Nanobody recognition of a PhoU domain-containing protein

The target is a PhoU domain-containing protein from a Thermoprotei archaeon: MVLLSVLGIDFRRWARGLASLLYEFSKACEGVSGNSGVEGVEELIQVLRVDCLRCAEVLRVFLHVDYTDDYRLYVDSIGEGLVRSAVGALDKLSRLRVGGEEFRDALLDLKSFTKQVEVVVELFSKILDPPASPALRSIAALFRFHQELIDELLKGGSPLKSELKV

The starting nanobody, numbered sequentially along its chain, is: QVQLVESGGGLVQPGGSLRLSCAASGFTFSDYTMNWYRQVPGQGLEWVTSIGALGTKKYADSVKGRFTVSRDNPKSTVSLQMNSLKPEDTGVYYCMAQDIFDYDDYHWGQGTQVTVSS

The predicted pose of the binder on its target:
């Protein structure tokens, strides 16, 4: 994309870093699932696992990148802040217990992670041509949805108890 | 002060099992990739396994299927379960931590001896 070259952004390297981080995050969600026992968090972890995997595959397929587990690539391409948010959120999720003090902090870190992904993806969705542009808009919308779920949990509301309306 | 302290080494017969542990302190454990290396008598230092900050596990071909690495971030420990041990697994096993945000920032433990012998 000519605009990305003018901005000095290595889009393919960025996309590989983000896709790889999201893929590894989705795998890590399997490792923390079932540990907390906190109602609503398990549903959130499962939704995030599936959606992070979907987002990673969309990036891989439409932007023709391959996954890597090289953390140097993650930090150098998508930034230290986003990687820290992912690592920190997973660490706090791994420590959750019913009624524990870190429940709220874990959700706030997770919200920060999803917001940072949304912001970066939204920017690129506005400057890229199809098929990447609409795929990235879809991904940004998913991460906005994740933030709404997190907000409901932070309010103490019933997590993911929506029923089918007929 | 950064510290990595290995434990769990010892003498075991071929086919036996050992579980090594590495207790870490003085750094943010969750930011680090944790590694096991070994120094085999008469050979140089050999990479054995790694477990990434997000939990991705990697193994040297010589130990795949026999060794399992795991980490416990709340306890700041990494463990190495070694099954079906062979005499060639004999050596000093070192824990090594590498910061995923600064690859020049790494720390070594003092090592624990593993001896596989009749």
């Amino acid at each position: 994309m000519v605009l990305l070259s003018v901005l000095g952004i290595d889009f393919r390297r960025w996309a590989r870093g983000l896709a790889s981080l999201l893929y590894e995050f989705s795998k890590a969600c399997e490792g923390v699932s079932g540990n907390s026992g906190v109602e609503g968090v398990e549903e959130l972890i499962q939704v995030l696992r599936v959606d992070c995997l979907r987002c990673a595959e969309v990036l891989r397929v439409f932007l023709h990148v391959d996954y890597t587990d090289d953390y140097r690539l993650y930090v150098d391409s998508i930034g230290e802040g986003l990687v820290r948010s992912a690592v920190g959120a997973l660490d706090k999720l791994s420590r959750l217990r019913v009624g524990g003090e870190e429940f709220r902090d874990a959700l706030l870190d997770l919200k920060s992670f999803t917001k940072q992904v949304e912001v970066v993806v939204e920017l690129f969705s506005k400057i890229l041509d199809p098929p990447a542009s609409p795929a990235l808009r879809s991904i940004a919308a998913l991460f906005r949805f994740h933030q709404e779920l997190i907000d409901e949990l932070l309010k103490g509301g019933s997590p993911l108890k929506s029923e089918l309306k007929v | 002060q950064v510290q990595l302290v290995e434990s769990g080494g010892g003498l075991v017969q071929p086919g036996g099992s050992l579980r090594l542990s590495c207790a870490a302190s003085g750094f943010t454990f969750s930011d680090y990739t944790m590694n096991w290396y070994r120094q085999v008598p008469g050979q140089g230092l050999e990479w054995v396994t790694s477990i990434g900050a997000l939990g991705t596990k990697k193994y040297a071909d010589s130990v795949k299927g026999r060794f399992t690495v795991s980490r416990d971030n709340p306890k700041s420990t990494v463990s190495l379960q070694m099954n079906s041990l062979k005499p060639e697994d004999t050596g000093v096993y070192y824990c090594m931590a590498q910061d995923i945000f600064d690859y020049d920032d790494y720390h070594w433990g003092q090592g624990t001896q593993v001896t596989v012998s009749s």

All structures and effects described here are computed, and none has been confirmed by experiment.

Candidate 1. Ile100Phe makes the modelled interaction much weaker than in the reference, the best design so far and at this point the starting nanobody. Ile100, in CDR3, rests against target Tyr71, whereas the variant cannot be placed reliably. A rigid aromatic ring may need more room than this site offers.

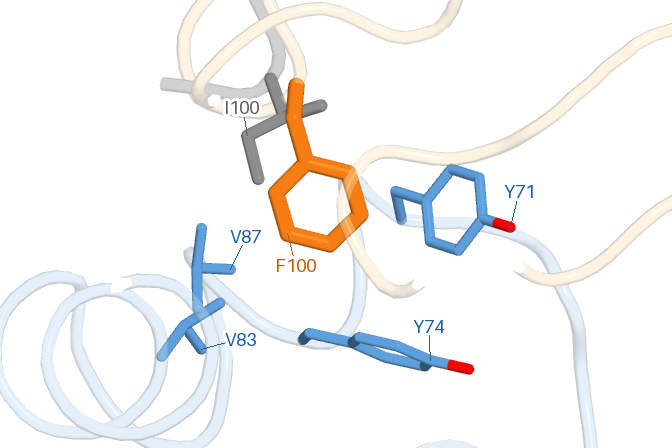
Ile100Phe near target Tyr71, Tyr74, Val83 and Val87, with the old side chain gray, the new one orange and target residues blue. Throughout, dashed lines are the polar contacts of just the one model drawn; a bond that most other predictions lack is treated as absent in the text.

Candidate 2. Gly52Asn + Leu54Lys + Thr56Ile is strongly disfavored by the calculation. In the reference CDR2, Gly52 grazes target Tyr71, Leu54 lies against Glu24, Tyr71 and Val87, and Thr56 hydrogen-bonds to Glu24. The variant's position is uncertain. Lysine brings charge to a largely nonpolar patch and isoleucine lacks threonine's hydroxyl, so either could contribute.

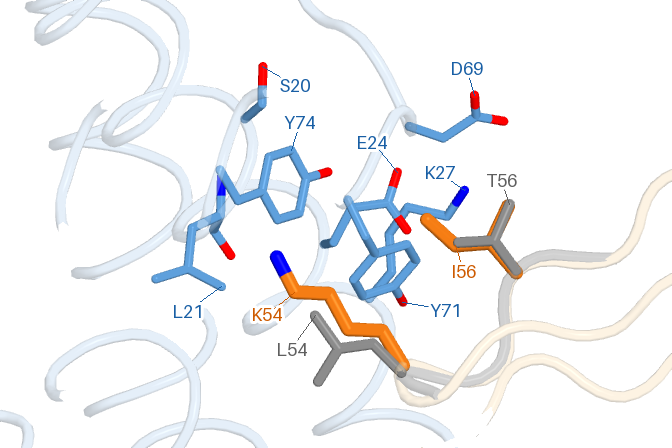
Leu54Lys and Thr56Ile, laid onto the reference pose, near target Leu21, Glu24, Asp69 and Tyr71.

Candidate 3. For Thr33Glu + Leu54Trp + Phe101Gly, the predicted effect is sharply negative, and no dependable arrangement emerges. Glycine removes the CDR3 ring that covers target Val75, Glu80, Val83 and Arg84. Tryptophan adds bulk at 54, while glutamate puts a charge where CDR1's Thr33 only brushes target Tyr71. These effects cannot be separated.

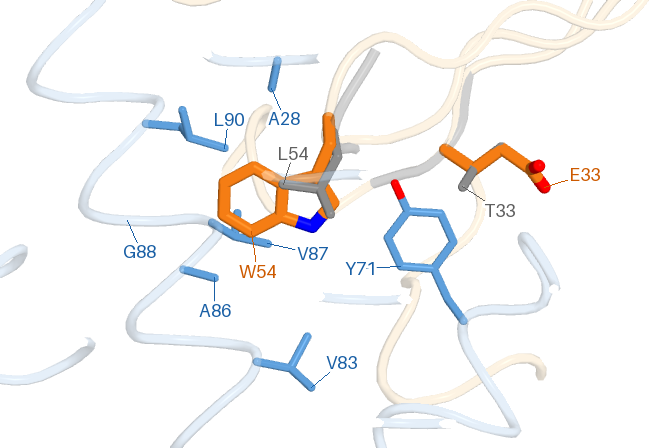
Leu54Trp and Thr33Glu, superposed on the reference pose, near target Ala28, Tyr71, Val87 and Leu90.

Candidate 4. Leu54Ile + Lys58Asn + Phe101Trp is computed to be highly unfavorable, with the complex left ill-defined. Neutral asparagine cannot keep the salt bridge from Lys58, in CDR2, to target Asp69. The other replacements preserve hydrophobic character but alter shape, which may also matter.

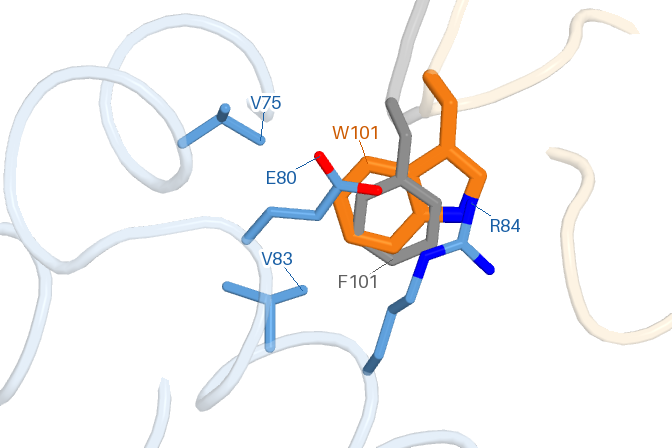
Phe101Trp beside target Val75, Glu80, Val83 and Arg84.

Candidate 5. With Leu54Ile + Ile100Ala + Tyr103Asp, the modelled interaction gets far weaker. In the reference, CDR3's Tyr103 leans on target Arg72 and hydrogen-bonds to the backbone of Tyr71 and Arg72. Aspartate probably lacks that reach, and alanine offers Tyr71 less surface than Ile100 does, but the variant's placement is too doubtful to check either idea.

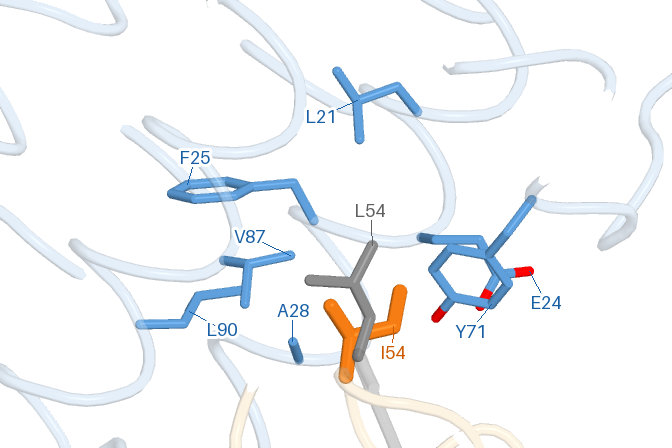
Leu54Ile, overlaid on the reference pose, among target Leu21, Phe25, Tyr71, Val87 and Leu90.

Candidate 6. Ala53His has a large negative predicted effect. Ala53, in CDR2, touches target Tyr71 and hydrogen-bonds to it through the nanobody backbone. With histidine the model finds no convincing fit, suggesting that the polar ring is too large or poorly matched to its surroundings.

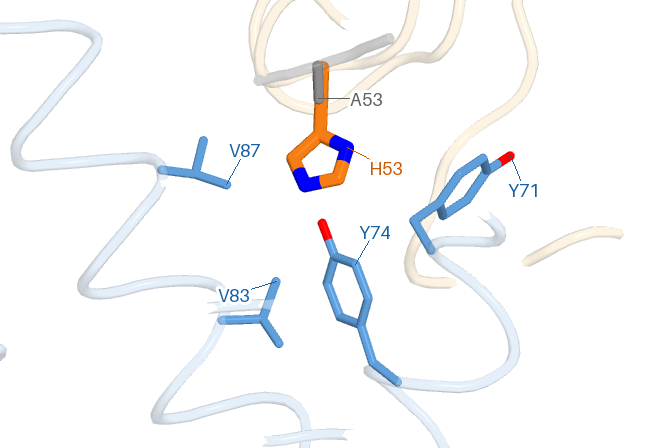
Ala53His near target Tyr71, Tyr74, Val83 and Val87.

Candidate 7. Ala53Pro is favored by the calculation and becomes the reference. Proline has no backbone NH, and alanine's hydrogen bond to target Tyr71 disappears, but the ring stays against Tyr71 and also reaches Val87. Compact nonpolar contact, perhaps helped by a stiffer loop, appears to outweigh the lost bond.

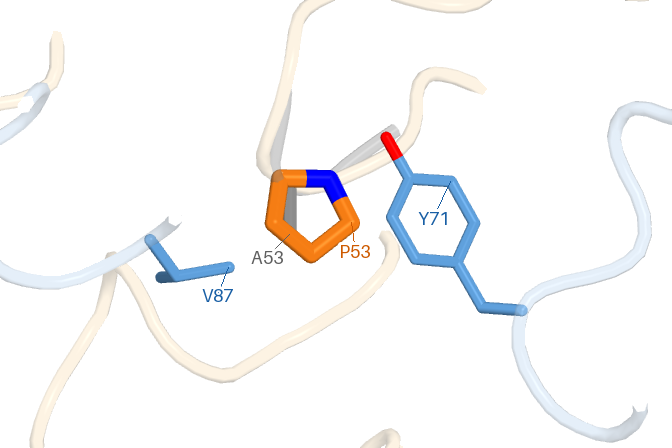
Ala53Pro beside target Tyr71 and Val87.

Candidate 8. Asp31Thr + Gly55Lys + Phe101Met is heavily disfavored by the calculation and yields no trustworthy pose. Threonine cannot sustain the salt bridge from CDR1's Asp31 to target Arg84. Methionine replaces a flat ring with a flexible chain, and lysine adds bulk where Gly55 skims target Tyr71. Any of these could be responsible.

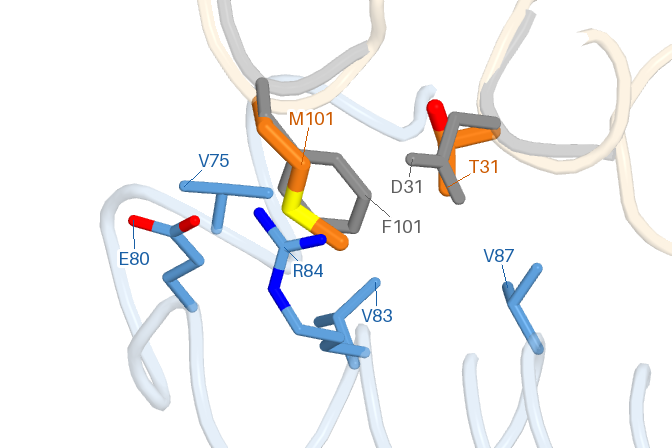
Phe101Met and Asp31Thr near target Val75, Glu80, Val83 and Arg84.

Candidate 9. The predicted effect of Ser30Leu + Pro53Tyr + Tyr103Trp is strongly negative. All three enlarge contacting residues: Ser30 by target Asp91, Pro53 by Tyr71 and Val87, and Tyr103 by Arg72. Crowding is plausible, as is the cost of losing the hydroxyl at 103, although the variant's contacts remain unresolved.

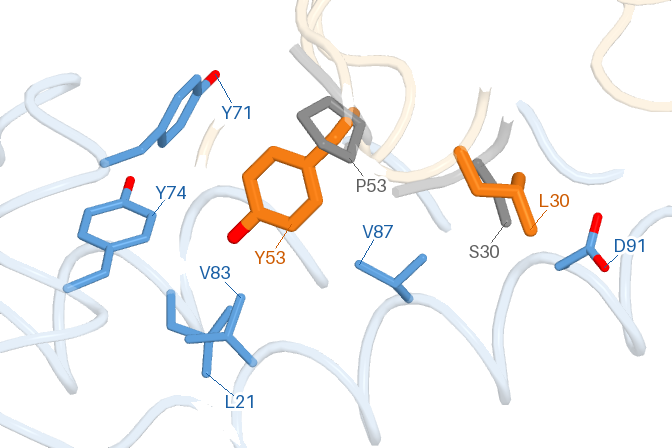
Pro53Tyr and Ser30Leu near target Tyr71, Val87 and Asp91.

Candidate 10. Lys58Arg + Phe101Leu + Tyr103Asn greatly weakens the modelled interaction, leaving the nanobody's orientation unclear. Arginine keeps the charge that pairs with target Asp69, though in a different shape. Both CDR3 replacements remove aromatic rings, probably reducing coverage of target Val75, Val83 and Arg72, but neither is tested alone.

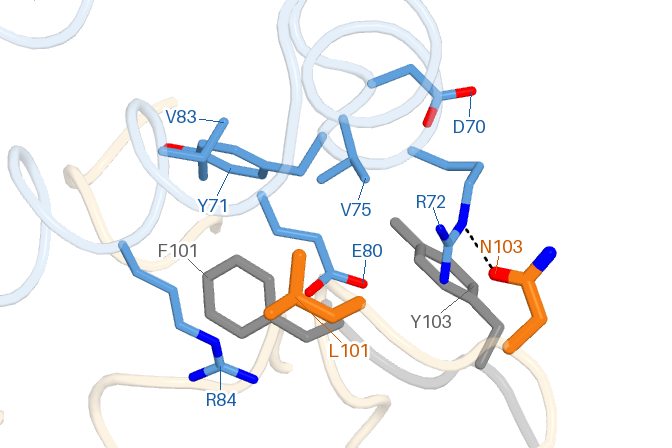
Phe101Leu and Tyr103Asn near target Arg72, Val75, Val83 and Arg84.

Candidate 11. Pro53Met + Ile100Tyr + Tyr103Trp is computed to be very unfavorable, and the model does not settle on a complex. Pro53 and Ile100 both adjoin target Tyr71, and both grow larger as Tyr103 loses its hydroxyl. The result is consistent with the crowding inferred for Ile100Phe and Ala53His.

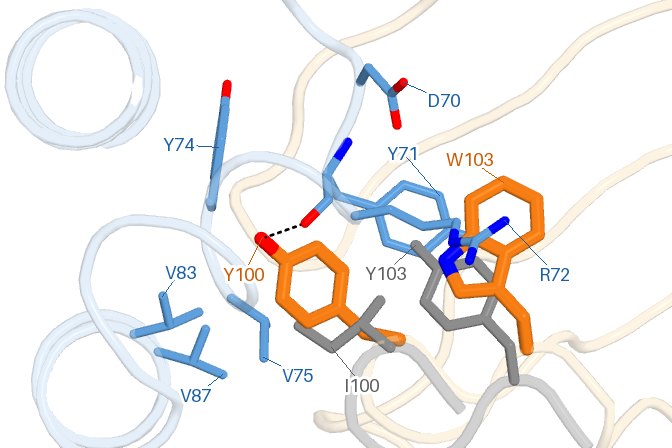
Ile100Tyr and Tyr103Trp near target Tyr71, Arg72, Tyr74 and Val75.

Candidate 12. Ser30Ala strengthens the modelled interaction and joins Pro53 in the reference. Alanine keeps serine's contact with target Asp91, while the nanobody's framework residue Asn73 gains a hydrogen bond to that aspartate. Removing the serine hydroxyl may let Asn73 approach more closely, making the benefit indirect.

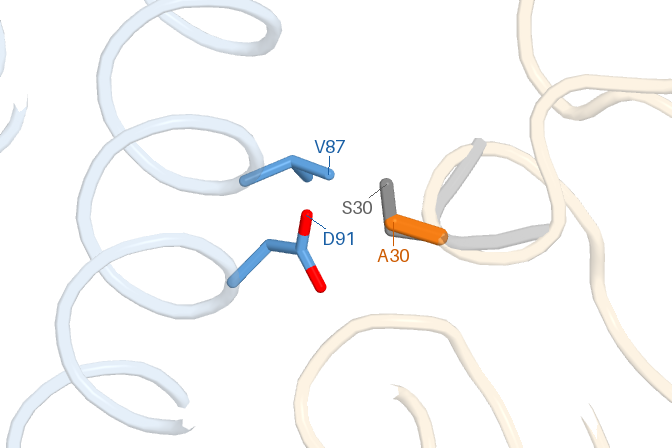
Ser30Ala beside target Val87 and Asp91.

Candidate 13. For Gly52Pro + Thr56Ser + Asp105Asn, the predicted effect is positive, and all three enter the reference. Pro52 sits against target Tyr71, which glycine hardly reached. Ser56 retains the hydrogen bond to target Glu24 but gives up threonine's close contacts with Glu24 and Asp69 and the hydrogen bond it has in the reference to Tyr71. Position 105, in CDR3, has no persistent target contact in either form. The added proline contact is a plausible cause, but no replacement is isolated.

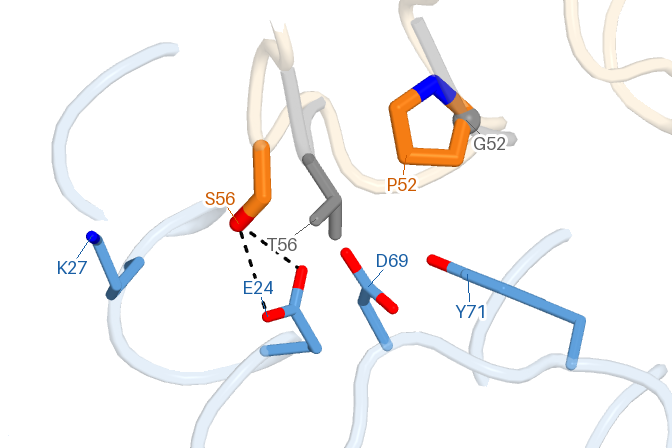
Thr56Ser and Gly52Pro near target Glu24, Lys27, Asp69 and Tyr71.

Candidate 14. Asp31Glu + Pro53Gly + Leu54Ile is computed to be markedly unfavorable. Glu31 preserves the salt bridge to target Arg84, but Gly53 loses proline's contacts. Leu54 by now touches target Glu24, Phe25, Ala28, Tyr71, Val87 and Leu90; isoleucine gains Leu21 but releases Ala28, Leu90 and Tyr71, including a backbone hydrogen bond to the last. The nanobody's Asn73 also loses its bond to Asp91. New contacts from its Thr33 to target Tyr71 and its Pro74 to Ser94 apparently fail to compensate.

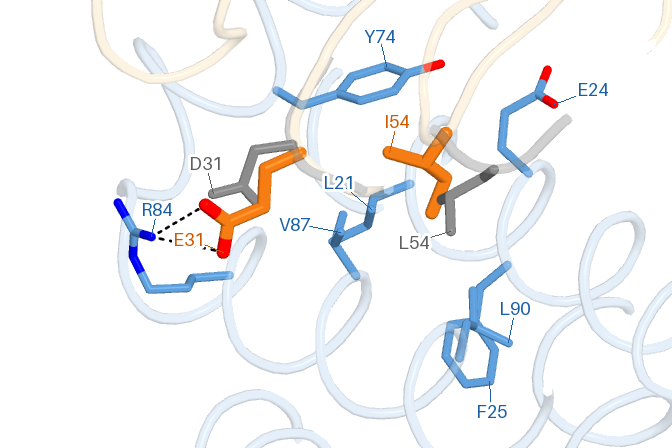
Leu54Ile and Asp31Glu near target Leu21, Phe25, Arg84 and Val87.

Candidate 15. With Pro52Trp, the modelled interaction becomes much weaker. Tryptophan touches target Leu21 and Tyr74 as well as Tyr71, yet the nanobody's Pro53 and Leu54 both lose contact with Tyr71, and Leu54's backbone hydrogen bond goes too. The large ring seems to gain its contacts by displacing its neighbors.

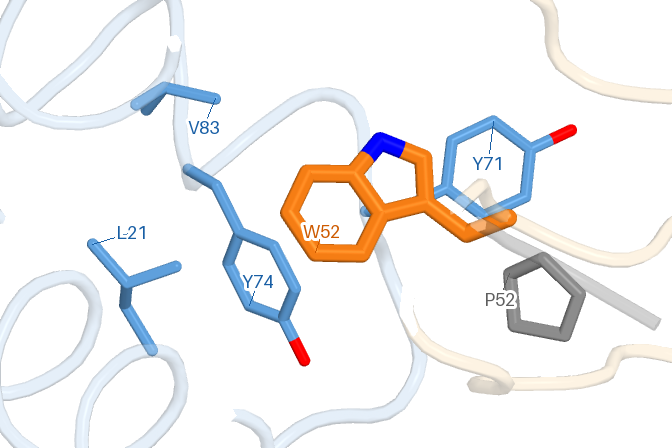
Pro52Trp among target Leu21, Tyr71, Tyr74 and Val83.

Candidate 13 is the best design overall, carrying Ser30Ala + Gly52Pro + Ala53Pro + Thr56Ser + Asp105Asn. Its interface is confidently modelled, and its predicted interaction is far stronger than that of the starting nanobody.

Its sequence is: QVQLVESGGGLVQPGGSLRLSCAASGFTFADYTMNWYRQVPGQGLEWVTSIPPLGSKKYADSVKGRFTVSRDNPKSTVSLQMNSLKPEDTGVYYCMAQDIFDYDNYHWGQGTQVTVSS

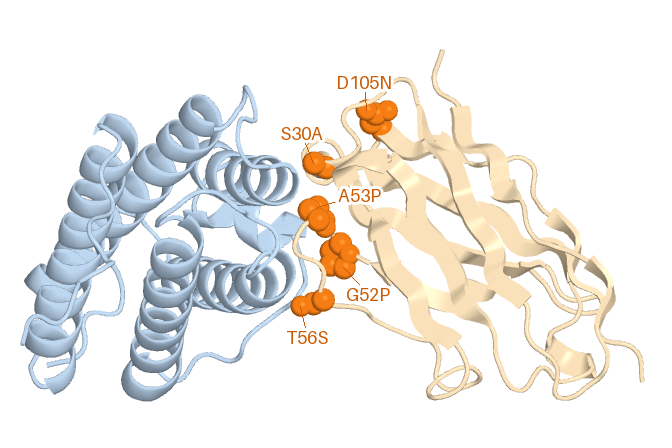
The final complex, with the target pale blue, the nanobody pale orange and side chains that differ from the start as orange spheres.

The predictions favor a close nonpolar fit around target Tyr71 and Val87, supplied by compact prolines at nanobody positions 52 and 53, leucine at 54 and isoleucine at 100. Large rings at 52, 53 or 100 are best avoided, since each is strongly disfavored even as a lone replacement. At 30, alanine is preferred to serine, with Asn73 bonding to target Asp91.

The favored designs also keep Phe101 over target Val75 and Val83, and Tyr103 against Arg72. Their polar contacts pair an acid at 31 with target Arg84, a small hydroxyl-bearing residue at 56 with Glu24, and lysine at 58 with Asp69. These positions, like 54, are changed only in combinations, so their individual requirements are less certain. On the whole, the calculation favors small adjustments that preserve neighboring contacts over added bulk.